# Shaping a Minibinder Against the LexA Repressor

Our starting design is a 74-residue minibinder that lays a short strand alongside the strands of its target, the LexA repressor from Candidatus Dojkabacteria, and rests its third helix on nearby aromatic side chains.

Target sequence: MSVTTSPVGFASPAEDVMERSLDLHELLVKHPAATFFVRVSGNQLAVKGIFTDDILIVDRSLKPTINSLIVAIIEGDFVLGYFNSFSKKDNLEVWGVVVSLIRENL

Starting design: DEEEDEDYVRVEPEFSPEQYELMKKLAKDAGLEDEFLRILRAAAEAEGDEEGRRRARFYLMFFRDYLLAKKKKQ

In silico complex, binder last:
Amino acid sequence: MSVTTSPVGFASPAEDVMERSLDLHELLVKHPAATFFVRVSGNQLAVKGIFTDDILIVDRSLKPTINSLIVAIIEGDFVLGYFNSFSKKDNLEVWGVVVSLIRENL
Amino acid sequence: DEEEDEDYVRVEPEFSPEQYELMKKLAKDAGLEDEFLRILRAAAEAEGDEEGRRRARFYLMFFRDYLLAKKKKQ
Repeated sequence: MSVTTSPVGFASPAEDVMERSLDLHELLVKHPAATFFVRVSGNQLAVKGIFTDDILIVDRSLKPTINSLIVAIIEGDFVLGYFNSFSKKDNLEVWGVVVSLIRENL
Repeated sequence: DEEEDEDYVRVEPEFSPEQYELMKKLAKDAGLEDEFLRILRAAAEAEGDEEGRRRARFYLMFFRDYLLAKKKKQ
């Protein structure tokens, strides 16, 4: 194991400061082994500001809270929604918690 | 009332050509190329099961992050 409390998102302090001062993966991904990228396919959440082709950074190590935006599995289908919106679903499987959103087509 | 409600939306795994090439290199270096190829086949194979392909594509994203974490520890 490397330094036990090394900050996530930082390169080796002495060697790479100038060359790796901006590493977007390390900046945005706090738990690399548990982090995934998914693309929104539809506009069902457009009124909440979430549009088709948005890219979401999902962290599978986090536990959802009532206000979390999550990816869940419902009958084998991967879907995005707010955790509290799924309260009526039986057999909900939370797959991961959304931590960031990237929109490419401004 | 529940079947028409739109409180959620489908998502698809995001997997760029550059990430594919990185995964191939990392899998080879880790001795996991056979496992990588099996997952790729499941993600791409046209058995007509779109849900199976989607799940395999999600597994590829998990596999990528596993490989990155494994390389960083070496």

The binder's Val9 to Glu12, together with Glu14, make backbone hydrogen bonds to the target. From the third helix, Phe58 and Met61 lean on target Phe78 and Phe36, respectively. Every structure and outcome here comes from computation, with no affinity measured. Mutations always belong to the binder, and each design builds on the best so far, which I call the parent.

## 1. E6D/E51L/R64H

Introduced into the starting design, E6D/E51L/R64H produces no net change in predicted binding. Leu51 removes a negative charge near target Asp77, while the shorter Asp6 loosens the loop's contact with target Gln44. Binder position 64 only grazes the target, before and after. These effects may cancel or may each be small, and we keep the starting design.

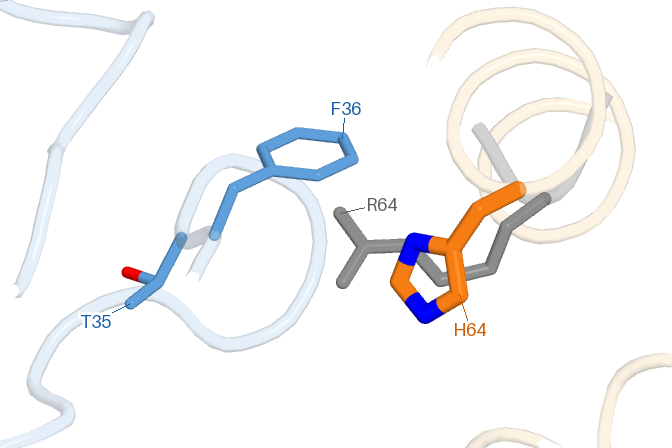
R64H beside target Thr35 and Phe36, with the old side chain gray, the new one orange and target residues blue. Dashes in these pictures mark polar contacts in a single prediction; some don't hold up in repeat predictions, and the text doesn't count them.

## 2. D65V/L68V

Once D65V/L68V is introduced, the design becomes a tighter binder in the prediction. On the third helix, Asp65 only brushes target Phe36, whereas Val65 settles against both Phe36 and target Arg60. Val68 lightly touches target Ala33. Elsewhere, binder Ser16 and Gln19 reach target Phe37, and binder Glu18 meets target His25. A nonpolar side chain plausibly suits an aromatic face better than a carboxylate, but neither mutation is tested alone. Both go forward.

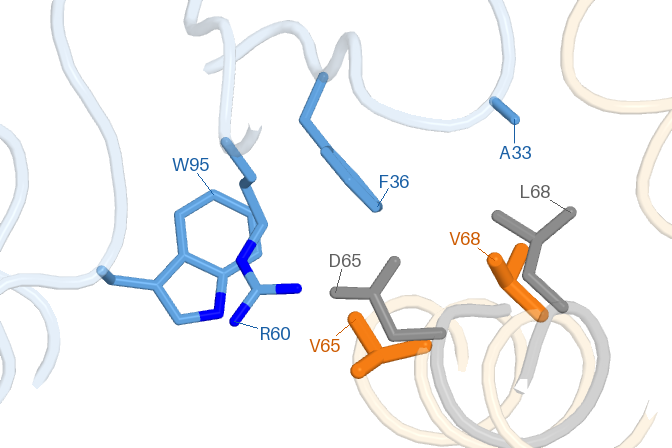
D65V/L68V with target Ala33, Phe36, Arg60 and Trp95.

## 3. E12K/R54M

The way I read the prediction, E12K/R54M is a large loss for binding. In the parent, strand residue Glu12 pairs its backbone with target Arg39, and Arg54, on the third helix, forms a salt bridge with target Asp77. The mutant cannot be placed reliably. Lysine beside arginine may be repulsive, and methionine cannot make the bridge, but this design does not separate the two. The parent stays.

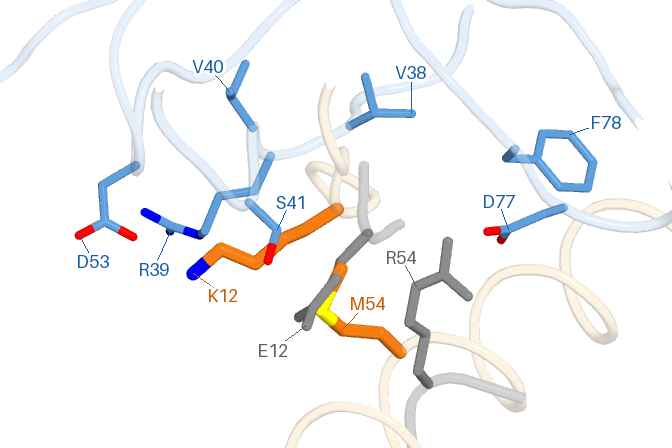
E12K/R54M near target Arg39, Asp77 and Phe78.

## 4. E3K

Engineered into the parent, the E3K mutation preserves predicted binding. Position 3 lies in the binder's opening loop and has no lasting target contact with either charge, which probably explains the indifference. Binder Glu18 lets go of target His25 at no evident cost. We leave this mutation behind.

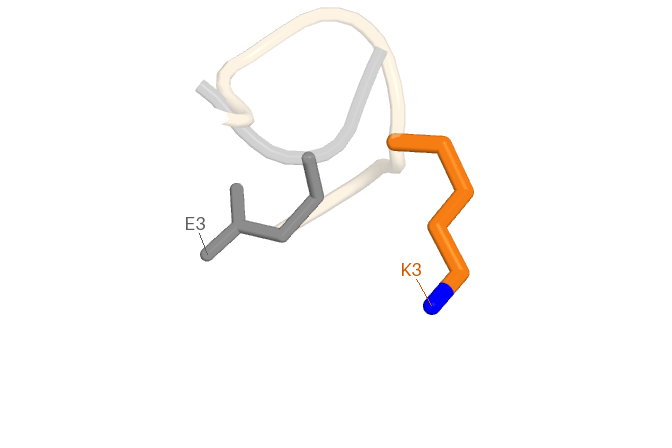
E3K, with no target residue close enough to draw.

## 5. V9M

Introduced into the parent, V9M produces a large loss in predicted binding. Val9, just before the binder's strand, nestles among target Val40, Gly42, Gln44, Leu45 and Leu80, and shares a backbone hydrogen bond with that leucine. With methionine, no trustworthy arrangement emerges. Both side chains are hydrophobic, so I infer that the longer one does not fit. Valine stays.

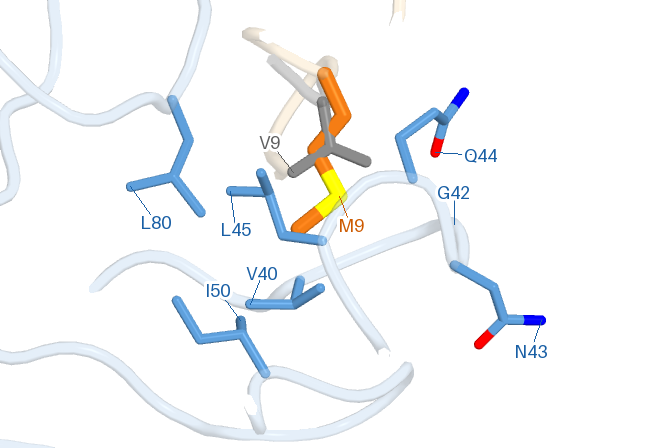
V9M among target Val40, Gly42, Gln44, Leu45 and Leu80.

## 6. E4W

Once E4W is introduced, the modelled binder is neither tighter nor weaker. Glu4, in the opening loop, has no regular partner, and tryptophan merely skims target Lys89. Binder Phe62 also picks up target Ile73. A big aromatic ring seems to offer little without somewhere to bury it, and the parent is unchanged.

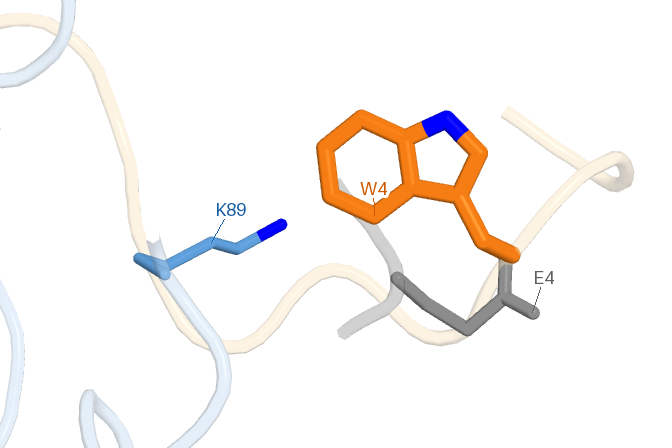
E4W beside target Lys89.

## 7. R54A

As I see it, R54A is a non-event for predicted binding. Alanine gives up the salt bridge to target Asp77, while binder Val11 gains contact with target Val40. The bridge therefore looks dispensable, perhaps because pairing charges barely repays the cost of taking them from water. With nothing gained overall, we keep arginine.

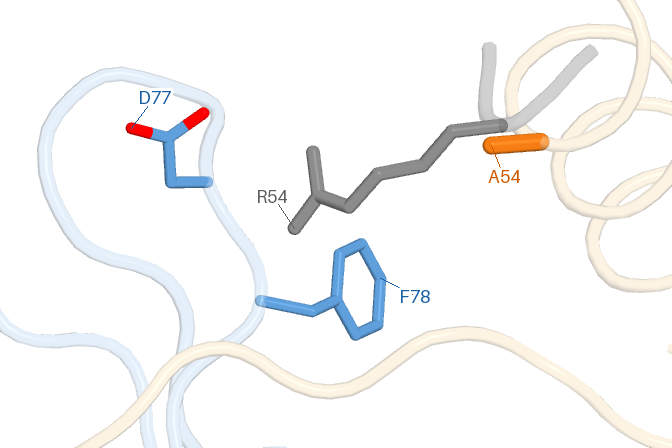
R54A opposite target Asp77 and Phe78.

## 8. R54M

Engineered into the parent, R54M is predicted to loosen binding. Just as with alanine, the bridge to target Asp77 goes and binder Val11 meets target Val40, so the contacts do not explain the difference. The loss is smaller than with E12K/R54M, suggesting that Lys12 adds harm in that pair. We stay with the parent.

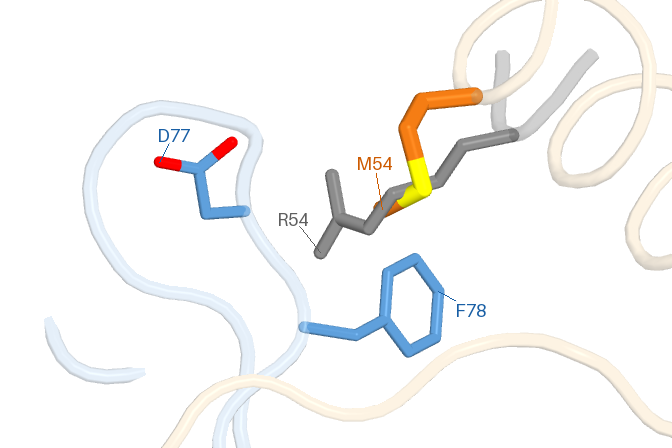
R54M opposite target Asp77 and Phe78.

## 9. E3F/R54K/M61E

Introduced into the parent, E3F/R54K/M61E produces a steep loss in computed binding, and the binder's placement becomes uncertain. Its position 3 has no stable contact to lose, and Lys54 keeps the charge that faces target Asp77. Met61, however, lies against target Phe36 and Trp95, where burying glutamate should be costly. That is my suspect, though it is not isolated. All three are dropped.

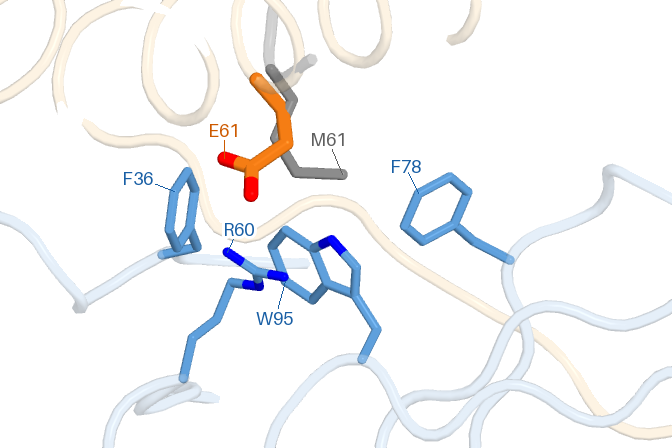
M61E among target Phe36, Arg60, Phe78 and Trp95.

## 10. R64A

Once R64A is introduced, the design is expected to be a weaker binder. In this parent, Arg64 reaches from the third helix to hydrogen-bond with the backbone of target Pro32, Ala33 and Thr35, and rests on target Phe36. Alanine does none of this. The binder shifts, and its Ser16, Glu18 and Gln19 lose contacts too, suggesting that the long side chain acts as an anchor. Arginine stays.

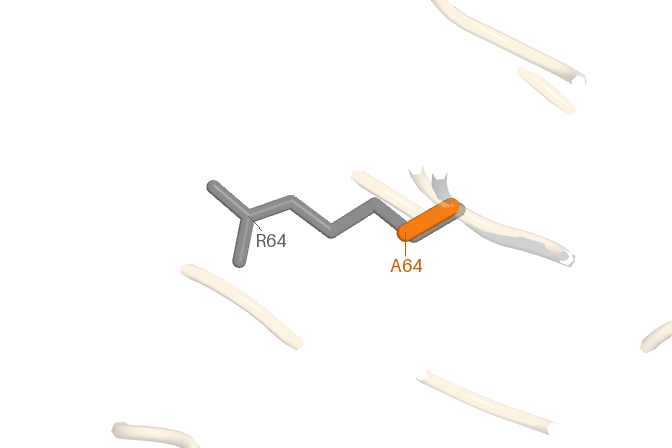
R64A, with no target residue near enough to show.

## 11. D5N

To my eye, D5N leaves predicted binding where it is. Neither aspartate nor its neutral counterpart holds on to the target from this part of the opening loop, so the charge probably matters little. Binder Phe62 again finds target Ile73 without a clear benefit, and the parent stands.

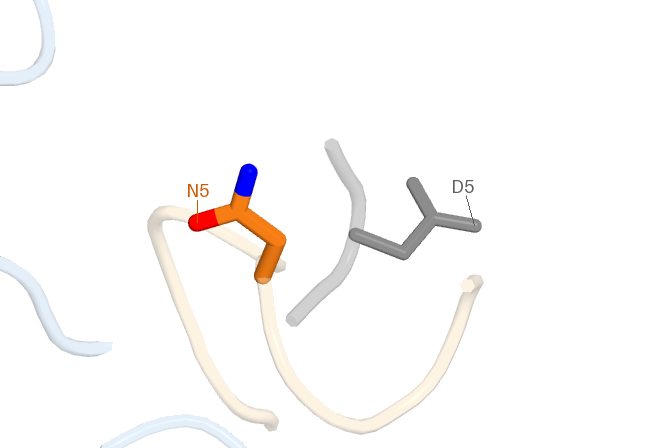
D5N, with no target residue within drawing distance.

## 12. V9P

Engineered into the parent, the V9P mutation tightens predicted binding. Proline keeps valine's neighbours, target Val40, Gly42, Gln44, Leu45 and Leu80, along with the backbone bond to Leu80. Binder Val11 trades target Arg39 for Val71, and binder Tyr8 leaves target Ile74. These exchanges give no obvious explanation, though the compact ring may fit the site well or steady the loop. This is our new parent.

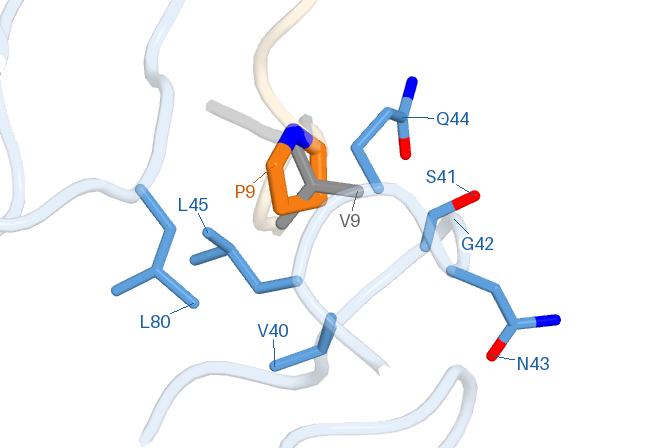
V9P among target Val40, Gly42, Gln44, Leu45 and Leu80.

## 13. E12T

Introduced into the parent, E12T produces a gain in predicted binding. The backbone bond to target Arg39 persists, binder Tyr8 recovers target Ile74, and binder Arg54 regains its bridge to target Asp77. Threonine branches near the backbone and favors extended conformations, so it may help hold the strand in shape for pairing. We carry Thr12 forward.

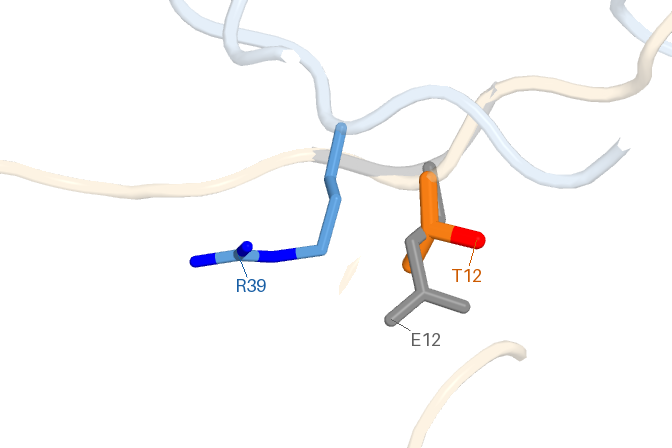
E12T alongside target Arg39.

## 14. P9Q/P13I/E18T

Once P9Q/P13I/E18T is introduced, we get a much weaker binder by prediction, with no dependable fit to the target. In the parent, Pro9 occupies the site by target Leu80, strand residue Pro13 grazes target Phe37 and Val38, and Glu18, on the first helix, meets target His25. Glutamine may be too long at position 9, echoing methionine, but the other mutations could contribute. None is kept.

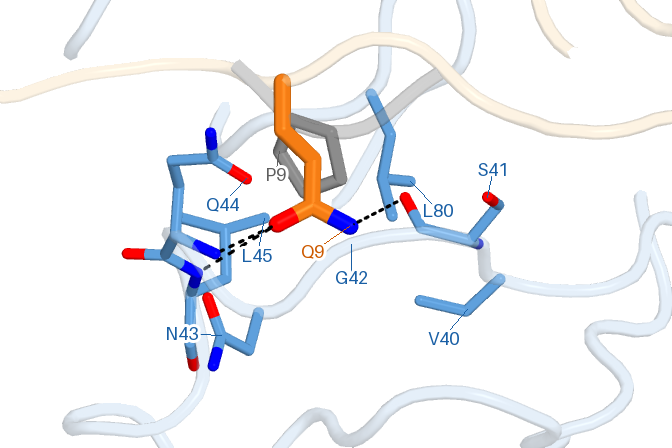
P9Q among target Val40, Gly42, Gln44, Leu45 and Leu80.

## 15. V11I

The way I see it, V11I makes no real difference to computed binding. Like valine, isoleucine reaches from the strand to target Val38, Val71 and Phe78. The backbone bond to Phe78 drops out, as does binder Tyr8's contact with target Ile74. The extra carbon seems tolerated without adding anything, so valine remains.

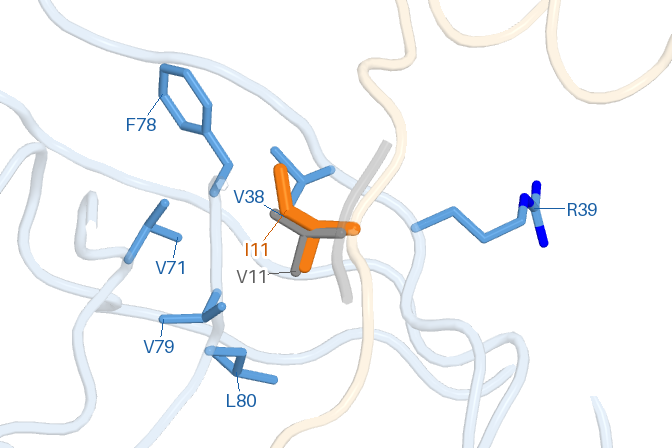
V11I against target Val38, Val71 and Phe78.

## 16. P9A/Y20L/R64K

Engineered into the parent, P9A/Y20L/R64K tightens modelled binding. Ala9 touches less of the target but retains target Gln44 and Leu80, including the backbone bond. Lys64 hydrogen-bonds to the backbone of target Pro32 and Thr35 and lies against Ala33 and Phe36. On the binder's first helix, position 20 has no sustained contact either way, but Leu22 now reaches target Pro32.

Meanwhile, binder Tyr8 loses a hydrogen bond to target Ser85, and binder Val11 loses target Val71 and its backbone bond to Phe78. These mixed changes do not readily explain the gain, and no single mutation can take credit. All three are kept.

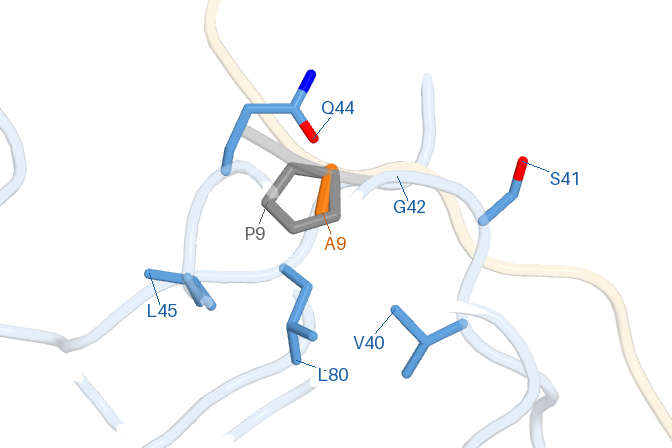
P9A near target Val40, Gln44, Leu45 and Leu80.

## What this target wants

Design 16 is the best overall, carrying V9A/E12T/Y20L/R64K/D65V/L68V relative to the start. It is predicted to bind far better than the starting design, with a confidently modelled interface.

Final design: DEEEDEDYARVTPEFSPEQLELMKKLAKDAGLEDEFLRILRAAAEAEGDEEGRRRARFYLMFFKVYLVAKKKKQ

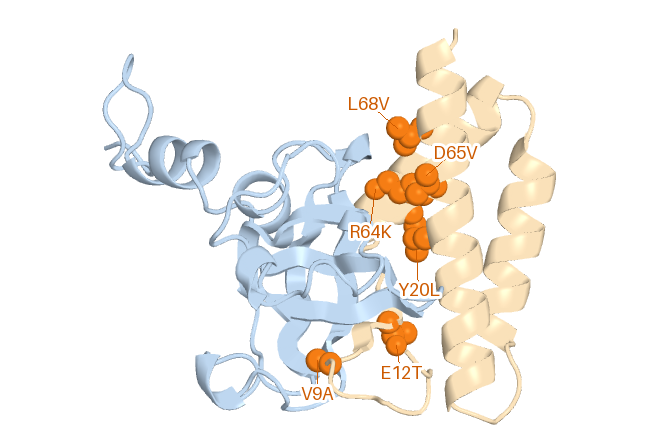
The final complex, with the target pale blue, the binder pale orange and side chains that differ from the start as orange spheres.

The predictions favor a binder that pairs its backbone with target Phe37, Arg39, Ser41 and Leu80. Along that stretch, they prefer a compact residue at binder position 9, such as proline or alanine, a branched hydrophobic one at 11, and threonine at 12. At either end, binder Tyr8 rests on target Ile74, Val79 and Phe86, and binder Glu14 forms a salt bridge with target Arg39, though neither is tested by mutation.

On the third helix, the favored designs cover target Phe36, Phe78 and Trp95 with nonpolar side chains at binder positions 58, 61, 62 and 65, and place Val68 on target Ala33. They also keep a long, positive hydrogen-bond donor at 64, lysine or arginine, to reach the target's backbone around Pro32 and Thr35.

The predictions argue against methionine at binder position 9 or 54 and alanine at 64. Gln9, Lys12 and Glu61 also look risky in the binder, although that evidence comes from combined mutations. The changes tried at positions 3 to 5, which scarcely engage the target, offer no predicted benefit.